Student: The target is F420H2 dehydrogenase subunit FpoO, from unclassified Candidatus Methanoperedenaceae.

Target sequence: MADCDLCGVGRPTLCPVKVHDPRVKTQYPAGTWRNLSEECLNSCYEANVSKIPSDAKKCDLCGTRDEAMYKVDVSVPTFGEPYSRAETRAICESCLAACEESYNRRQAEKEEGHHH

Starting antibody Fv, heavy chain (HC) and light chain (LC), each numbered sequentially: VH: EVQLVQSGAEVKKPGESLKISCKGSGYDFTVFRMHWVRQAPGQRLEWMGSIYAQLNKLAYNQKFKDRFVFSLDTSVSTAYLQISSLKAEDTAVYYCARLAGKDSDYWGQGTTVTVSS VL: DIQMTQSPSSVSASVGDRVTITCSASQGIDGAVNWYQQKPGKAPKLLIYHDKKLQSGVPSRFSGSGSGTDFTLTISSLQPEDFATYYCQYLDIDQTTFGGGTKLEIK

This is the structural model for those sequences.
């Protein structure tokens, strides 16, 4: 069980997304991995289609400050009822494109499983 | 090809209830929000709210928080709008819509509701 | 909540005219404005998204402009099929607001 890198919810299976974190660019020039719940991956996919702008300065996936940011809605766990609340994340254009790639891979995996 | 197909026109009396359906096809119904938009005769488009299955999220325009209930049945890719205690002012065309912008903006054909004594 | 004030409420114009419709937002909303065309008895049709980007299949005589709080839809040379009602829209991730509409009529 591992936690989603966007909302913190623990899931037995997460969807990998490769991002370019400027803080470790020298060590990892090909990029680094983030793990998203399927729910958060789907939210990122929708956000990459709608591209609703955010005023935030930093990307919540890769940490860049050098790109336009877009709003992504997520459900974050809380300690008491209702046990979760809606929050808005800010994701840069490059990371949304990476989420689209991961989403498409996930859909292809589901398609193969159905034909099994 | 993405389609949103709504249930047929309704003629109702004040105090009755109704439930409008909106069946989506040609896409993953659970990935995108479903929005509801109302338009009374000769009036502006009026956003009522949205529902998103992935996060169990409902968002209502505050004007429609009472008497209007959004729901989903993802097993049949169908969104529902239920209106209770109908009033004459509920006479309108009701649209379901996927408001995702650019080549992903899709509207149902509209459901005409007439509430009259 | 964001308020969208659209003006004028109606415009009377002739074929070939240049028409300008405006929307004012209650606060800055760059990149979040869409424009729709609606003909009687039909669902709205998206024309412009992200303030100024032309939707696929929409004629180039339509253009969007503006930033901050003030946004404009322009039809550069009005055609007979352009007589309709036009709406601006502020789109957020889980909610939206439509302007009051502008009815474009034959003069």
């Amino acid at each position: 069980m591992a936690d989603c890198d966007l909302c913190g919810v623990g899931r037995p299976t997460l969807c990998p997304v490769k991002v370019h974190d400027p803080r470790v660019k020298t060590q990892y020039p090909a990029g680094t991995w983030r793990n998203l719940s399927e729910e958060c991956l789907n939210s990122c996919y929708e956000a990459n289609v709608s591209k609703i702008p955010s005023d935030a300065k930093k990307c919540d996936l890769c940490g860049t400050r050098d790109e336009a940011m877009y709003k992504v809605d997520v459900s974050v766990p809380t300690f008491g009822e209702p046990y979760s609340r809606a929050e808005t994340r800010a994701i840069c254009e490059s990371c949304l494109a990476a989420c689209e790639e991961s989403y498409n891979r996930r859909q292809a995996e589901k398609e193969e499983g159905h034909h099994h | 090809e993405v389609q949103l197909v709504q249930s047929g026109a309704e003629v109702k009396k004040p105090g009755e209830s109704l439930k409008i359906s909106c069946k989506g096809s040609g896409y993953d119904f659970t990935v995108f929000r479903m929005h509801w938009v109302r338009q009374a005769p000769g009036q502006r488009l009026e956003w009522m709210g949205s529902i998103y299955a992935q996060l169990n999220k409902l968002a209502y325009n505050q004007k429609f928080k009472d008497r209007f209930v959004f729901s989903l049945d993802t097993s049949v890719s169908t969104a529902y709008l239920q209106i209770s205690s109908l009033k004459a002012e509920d006479t309108a065309v009701y649209y379901c819509a996927r408001l995702a912008g650019k080549d992903s903006d899709y509207w149902g054909q509209g459901t005409t509701v007439t509430v009259s004594s | 909540d964001i308020q969208m004030t659209q003006s004028p409420s109606s415009v009377s114009a002739s074929v070939g005219d240049r028409v300008t419709i405006t929307c004012s937002a209650s606060q800055g909303i760059d990149g979040a404005v869409n424009w729709y065309q609606q003909k009687p008895g039909k669902a709205p049709k998206l024309l412009i998204y992200h303030d100024k980007k032309l939707q696929s299949g929409v004629p180039s005589r339509f253009s969007g402009s503006g930033s901050g709080t003030d946004f404009t839809l322009t039809i550069s040379s009005l055609q007979p099929e352009d007589f309709a009602t036009y709406y601006c829209q502020y789109l957020d991730i889980d909610q939206t607001t439509f302007g009051g509409g502008t009815k474009l009529e034959i003069k």

Tutor: All structures and binding effects here are computed rather than measured, so they may be mistaken.

Student: What does LC Gly31Ser do?

Tutor: Predicted binding is sharply reduced. LC Gly31, in CDR-L1, just grazes target Pro53, and with serine there is no reliable model of the complex. There may be little room for a side chain, or the loop may need glycine's backbone freedom.

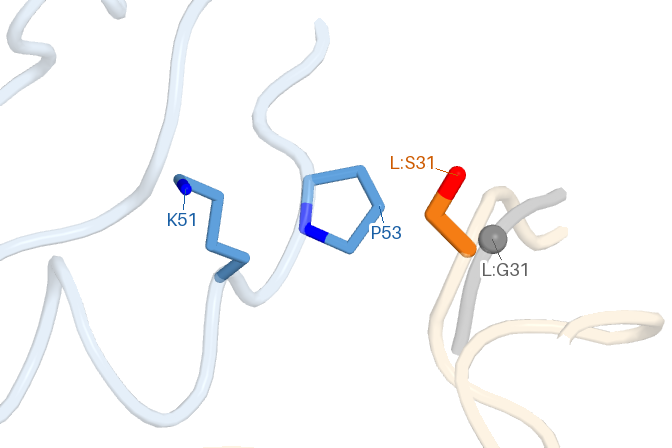
LC Gly31Ser overlaid on the starting pose near target Lys51 and Pro53, with the old residue gray, the new one orange and the target's residues blue. Dashes in these pictures mark polar contacts in a single prediction; some don't hold up in repeat predictions, and the text doesn't count them.

Student: And a charge at that position, LC Gly31Asp?

Tutor: It also underperforms badly in silico, without a dependable pose. Since a neutral and an acidic replacement fare alike, losing glycine is a likelier cause than charge.

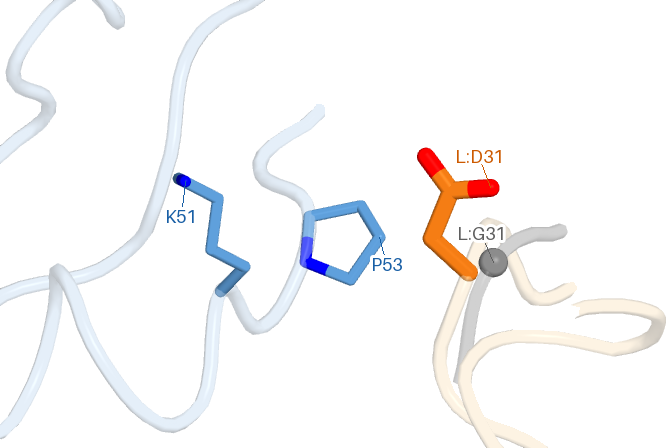
LC Gly31Asp overlaid on the starting pose near target Lys51 and Pro53.

Student: How about LC Asp51Glu/Leu91Val?

Tutor: This mutant comes out ahead in the prediction and becomes the template, the design that further swaps build on. LC position 51, in CDR-L2, has no stable target contact either way. In CDR-L3, LC Val91 rests against target Ile52 as leucine did. Meanwhile LC Ile93 loses touch with that isoleucine, and LC Asp30 approaches the like-charged target Asp55. These contacts don't explain the gain, and neither swap can take sole credit.

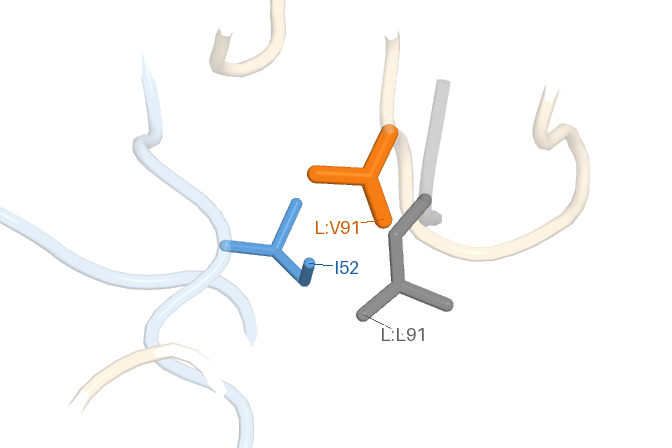
LC Leu91Val beside target Ile52.

Student: What happens with LC Asp92Glu?

Tutor: It is predicted to diminish binding greatly. LC Asp92 forms a salt bridge with target Lys71, whereas the glutamate mutant finds no credible docking. The charge is the same, so the extra methylene may put the carboxylate in the wrong place.

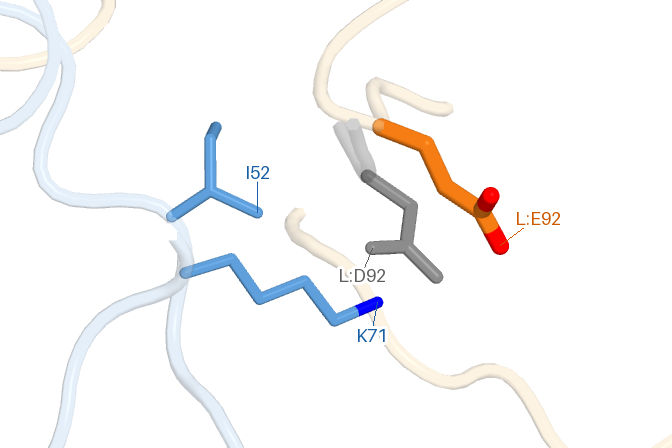
LC Asp92Glu with target Ile52 and Lys71.

Student: And HC Val31Leu?

Tutor: Predicted binding is heavily reduced. HC Val31, in CDR-H1, lies against Asn42 on a target helix, and with leucine the placement of the antibody becomes uncertain. Leucine branches farther from the backbone, a shape that may fit this spot poorly.

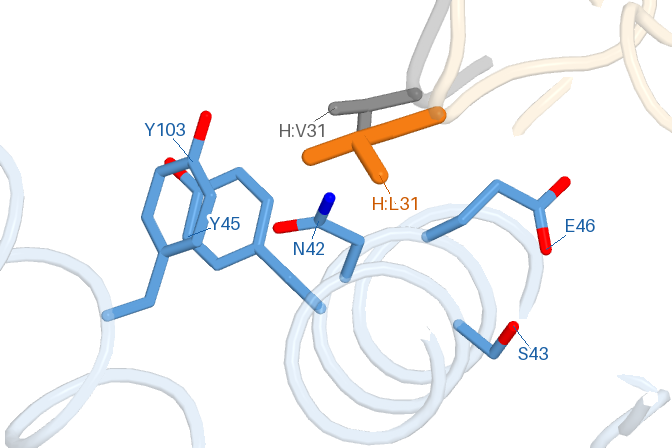
HC Val31Leu overlaid on the template's pose near target Asn42, Tyr45, Glu46 and Tyr103.

Student: What about HC Gly101Leu/LC Ala32Trp?

Tutor: The pair falls far behind in the prediction, with no trustworthy pose. HC Gly101, in CDR-H3, had no steady contact, and LC Ala32 only brushed target Pro53. Both swaps add considerable bulk, so crowding is plausible, but either could be responsible.

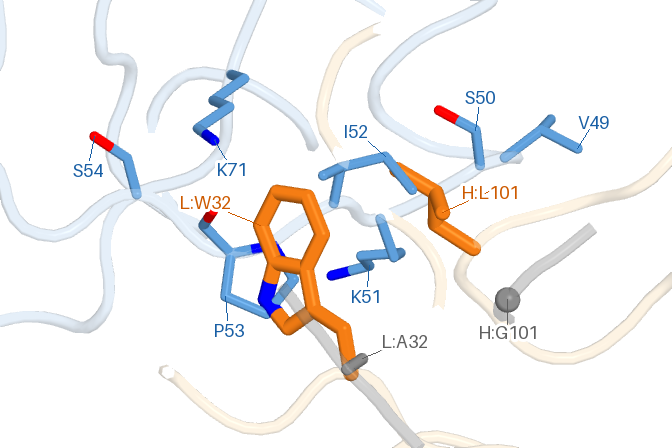
HC Gly101Leu/LC Ala32Trp overlaid on the template's pose near target residues Val49 to Ser54.

Student: How does LC Asp92Gly fare?

Tutor: It underperforms by a wide margin in silico. Glycine cannot make the salt bridge to target Lys71, and no convincing complex emerges. Taken with the glutamate mutant, this suggests the site needs both aspartate's charge and its reach.

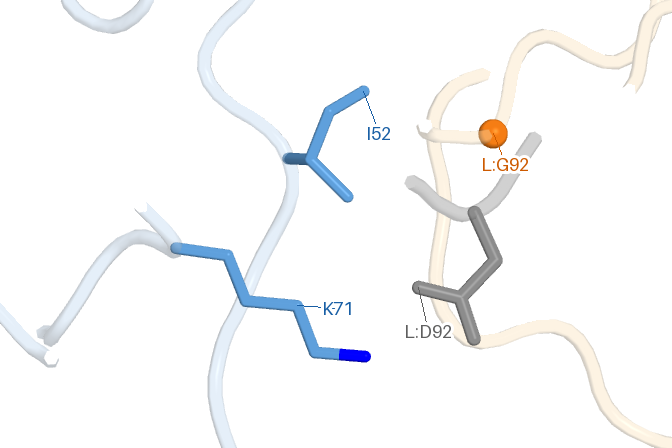
LC Asp92Gly with target Ile52 and Lys71.

Student: What comes of HC Arg33Thr/LC Val91Met?

Tutor: Predicted binding is much reduced. HC Arg33 made salt bridges to two target acids, Glu46 and Asp73. Threonine hydrogen bonds to Glu46, as HC Tyr52 now does, but has no link to Asp73. LC Met91 still leans on target Ile52. Neutral hydrogen bonds probably cannot replace the two charge pairs, though the methionine may contribute to the loss.

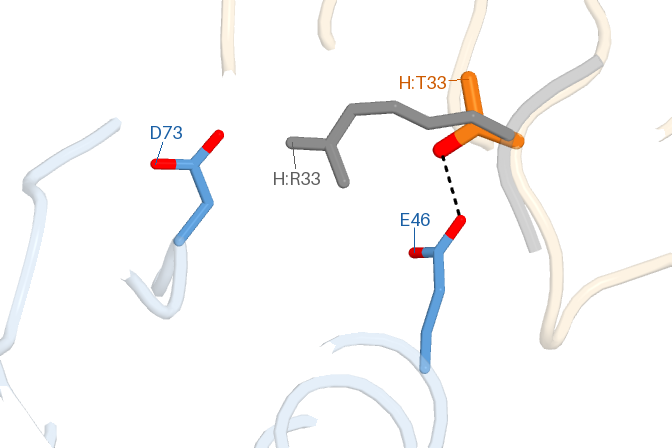
HC Arg33Thr with target Glu46 and Asp73.

Student: And HC Tyr52Phe/Gln54Glu, in CDR-H2?

Tutor: These are predicted to diminish binding severely, leaving no reliable pose. HC Tyr52 lightly touched target Asn42, Ser43 and Glu46, while HC Gln54 lay against target Glu39 and hydrogen bonded to Asn42. The mutant drops a hydroxyl and brings negative charge to an acidic helix. Either change could hurt.

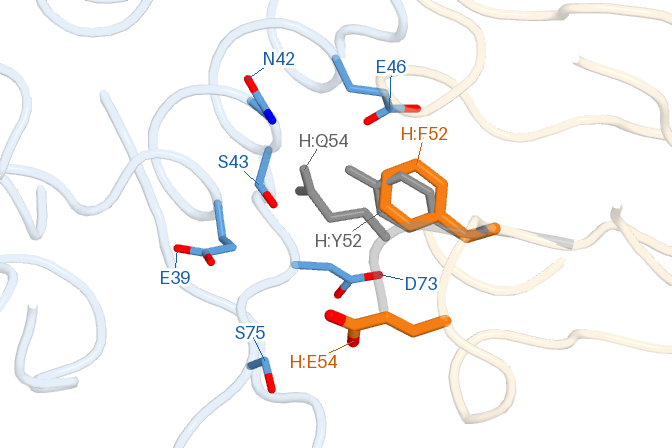
HC Tyr52Phe/Gln54Glu overlaid on the template's pose near target Glu39, Asn42, Ser43 and Glu46.

Student: What does LC Ile93Val give?

Tutor: It comes out far behind in the prediction. LC Ile93 sits against Lys71 and Asp73 on a target strand, and with valine the complex cannot be modelled with confidence. Valine is just one carbon smaller, so this contact seems to need a longer side chain.

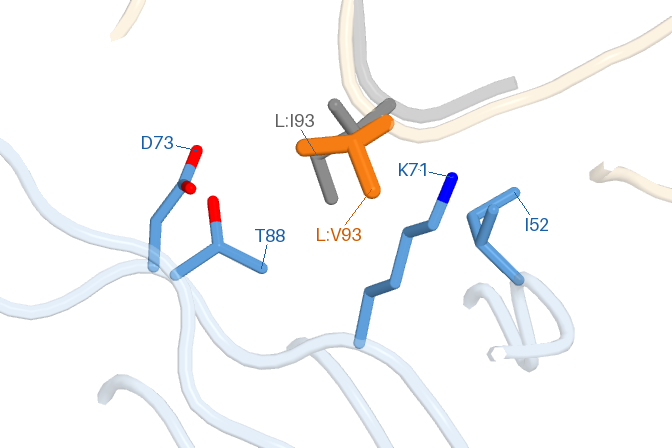
LC Ile93Val overlaid on the template's pose near target Ile52, Lys71, Asp73 and Thr88.

Student: How about HC Asp28Trp/LC His50Gly?

Tutor: This mutant outperforms the template in silico and replaces it. HC Asp28 scarcely reached target Tyr103, whereas tryptophan lies against target Gln107 and hydrogen bonds to it. LC Gly50 gives up histidine's contact with target Lys51. Elsewhere, LC Ile93 regains target Ile52, and HC Asp103 meets target Val49, though it also nears the like-charged target Glu100. The new contacts may help, as may shedding an acid or the histidine's bulk, but the two swaps can't be separated.

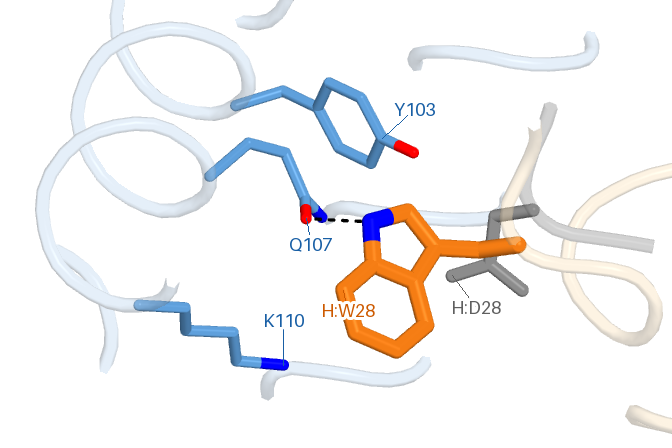
HC Asp28Trp with target Tyr103, Gln107 and Lys110.

Student: What about LC Val91Leu/Ile93Leu?

Tutor: Predicted binding is essentially unchanged, so the template stays. LC Leu91 sits more closely against target Ile52 than valine did. LC Leu93 keeps isoleucine's contacts with target Ile52, Lys71 and Asp73, and adds Thr88. A side chain of isoleucine's size appears to serve here, and the extra contact brings no evident gain.

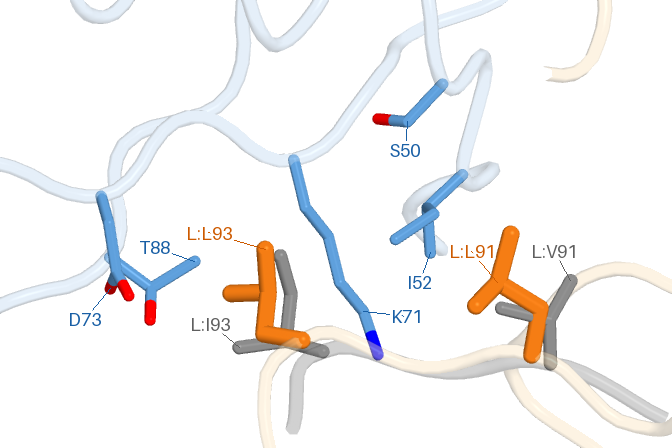
LC Val91Leu/Ile93Leu with target Ile52, Lys71, Asp73 and Thr88.

Student: And HC Val31Ile/Arg33Leu?

Tutor: The mutant strongly underperforms in silico. HC Ile31 retains valine's contacts with target Asn42 and Tyr103, but HC Leu33 loses both salt bridges and only skims target Glu46. LC Ile93 also leaves target Ile52. Both mutants lacking the arginine fare poorly, which points to its charge, although each carries a second swap.

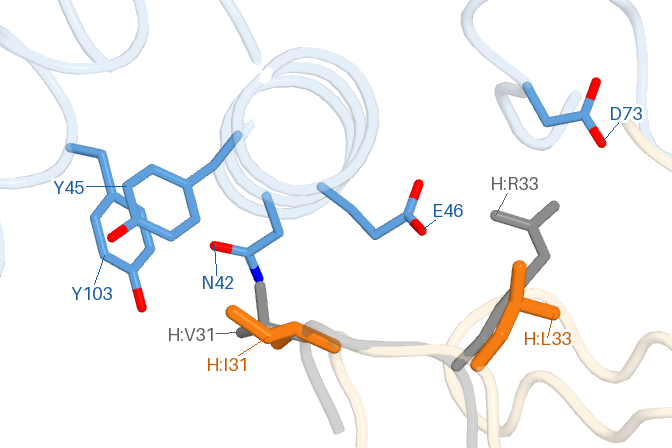
HC Val31Ile/Arg33Leu with target Asn42, Glu46, Asp73 and Tyr103.

Student: What does HC Gln54Asn do?

Tutor: Predicted binding is improved, and this becomes the template. The shorter amide keeps the hydrogen bonds to target Asn42 and the backbone of Glu39, while losing one to Ser43. HC Tyr52 now lies against target Glu46 and hydrogen bonds to it, and HC Arg33 adds a backbone hydrogen bond with that residue. Contacts with target Ser75 and Ile52 loosen, but HC Asp103 moves clear of target Glu100. Asparagine may let the heavy chain settle better against the helix.

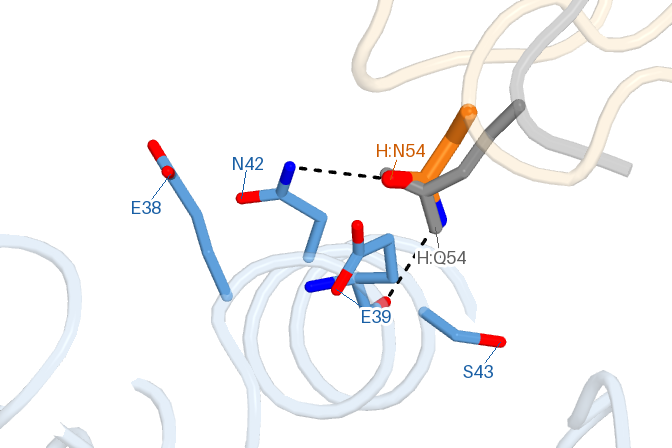
HC Gln54Asn with target Glu38, Glu39, Asn42 and Ser43.

Student: And HC Gly101Pro?

Tutor: It comes out about level in the prediction and isn't kept. HC Gly101 by now has a backbone hydrogen bond with target Val49, and proline trades that for contact with target Ser50. HC Ala100 picks up Val49 and HC Lys57 presses closer to target Asp73, but HC Lys102 nears the positive target Lys51. The gains and losses may cancel.

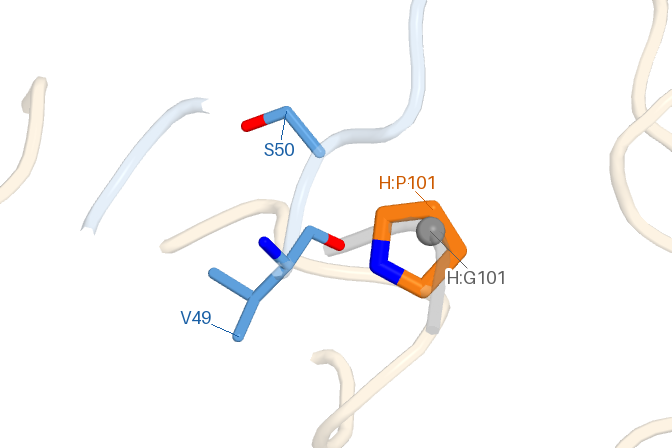
HC Gly101Pro with target Val49 and Ser50.

Student: How does HC Trp28Asn/LC Val91Leu fare?

Tutor: Predicted binding barely moves, and the template stands. HC Asn28 only brushes target Tyr103 and Gln107, giving up tryptophan's close contact, while LC Leu91 firms up against target Ile52. HC Gly101 and Lys102 lose their backbone bonds to target Val49. So the tryptophan seems dispensable, at least alongside that leucine.

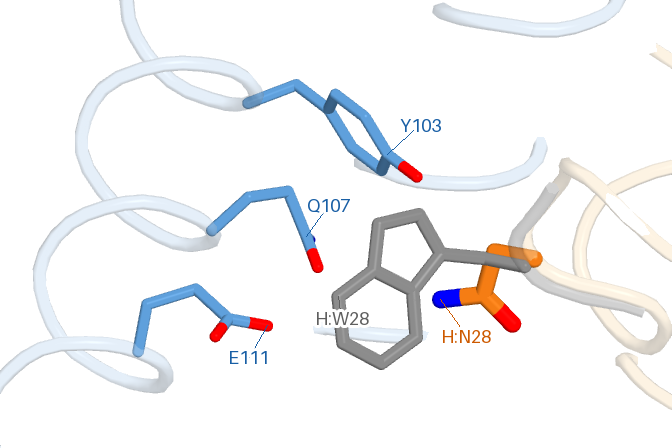
HC Trp28Asn with target Tyr103, Gln107 and Glu111.

Student: What about HC Val31Ala/LC Ile93Phe?

Tutor: This one comes out behind in the prediction, though not drastically. HC Ala31 keeps target Asn42 but no longer reaches Tyr103. LC Phe93 adds target Ile52 and Val72 to its contacts with Lys71 and Asp73. Alanine may be too small or the ring too bulky; either way, touching more residues doesn't ensure a better design.

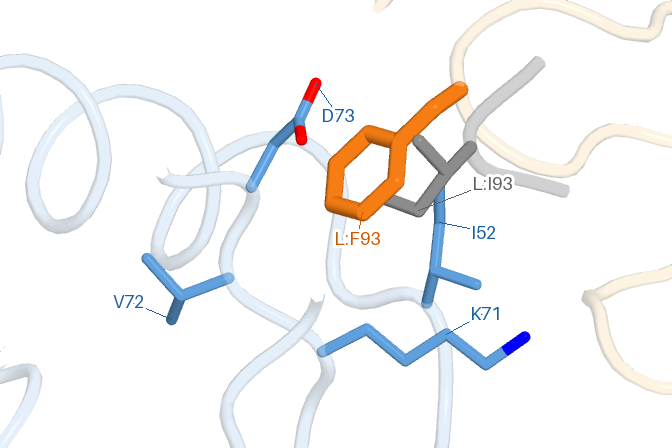
LC Ile93Phe with target Ile52, Lys71, Val72 and Asp73.

Student: And HC Leu55Asn?

Tutor: It is predicted to diminish binding markedly. HC Leu55, in CDR-H2, covers target Asp73 and Val74, and asparagine exchanges that for a hydrogen bond to Asp73. HC Asn54 gains a bond to target Ser43 and HC Lys57 reaches target Ala86, but these don't compensate. Nonpolar cover on this strand seems worth more than another polar partner.

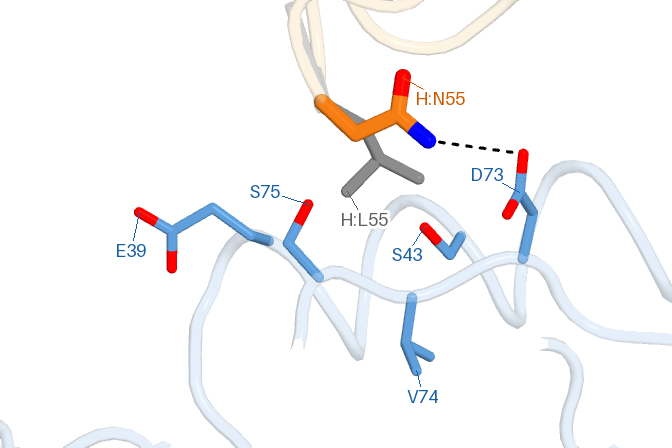
HC Leu55Asn with target Asp73, Val74 and Ser75.

Student: Which design is best overall?

Tutor: The template carrying HC Asp28Trp/Gln54Asn and LC His50Gly/Asp51Glu/Leu91Val. It far outperforms the starting antibody in silico, and its interface is modelled with confidence.

Its sequence: VH: EVQLVQSGAEVKKPGESLKISCKGSGYWFTVFRMHWVRQAPGQRLEWMGSIYANLNKLAYNQKFKDRFVFSLDTSVSTAYLQISSLKAEDTAVYYCARLAGKDSDYWGQGTTVTVSS VL: DIQMTQSPSSVSASVGDRVTITCSASQGIDGAVNWYQQKPGKAPKLLIYGEKKLQSGVPSRFSGSGSGTDFTLTISSLQPEDFATYYCQYVDIDQTTFGGGTKLEIK

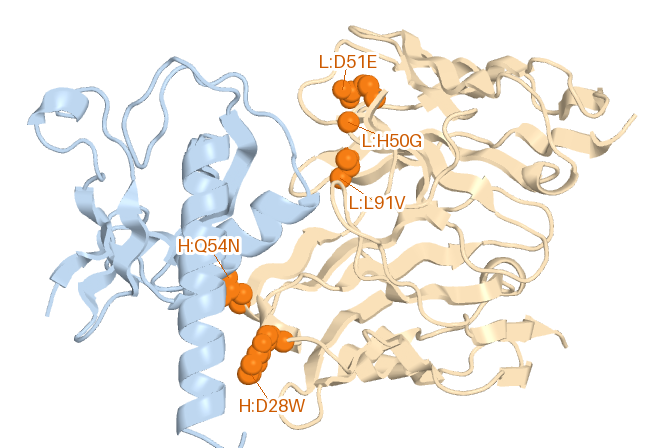
The whole final complex, target pale blue and binder pale orange, with side chains that differ from the start as orange spheres.

Student: So what does this target want from a binder?

Tutor: The predictions favor well-placed complementary charges: HC Arg33 spanning target Glu46 and Asp73, HC Lys57 also pairing with Asp73, and a short acid, LC Asp92, at target Lys71. Along the target helix, they favor a short neutral amide at HC 54 for Glu39 and Asn42, with HC Tyr52 bonding to Glu46 and HC Phe32 lying over Tyr45, Glu46 and Val49.

Nonpolar contacts appear sensitive to size and shape. The preferred choices are valine at HC 31 against target Asn42 and Tyr103, leucine at HC 55 over target Asp73 and Val74, and isoleucine or leucine at LC 93 against target Lys71 and Asp73. There is more latitude at HC 28, with tryptophan or asparagine, at HC 101, with glycine or proline, and at LC 91, with valine or leucine.

The predictions argue against replacing LC Gly31, lengthening or removing LC Asp92, shortening LC Ile93, and putting leucine at HC 31 or asparagine at HC 55. On the weaker evidence of paired swaps, they also disfavor losing HC Arg33, placing an acid at HC 54, and adding large side chains at HC 101 and LC 32 together.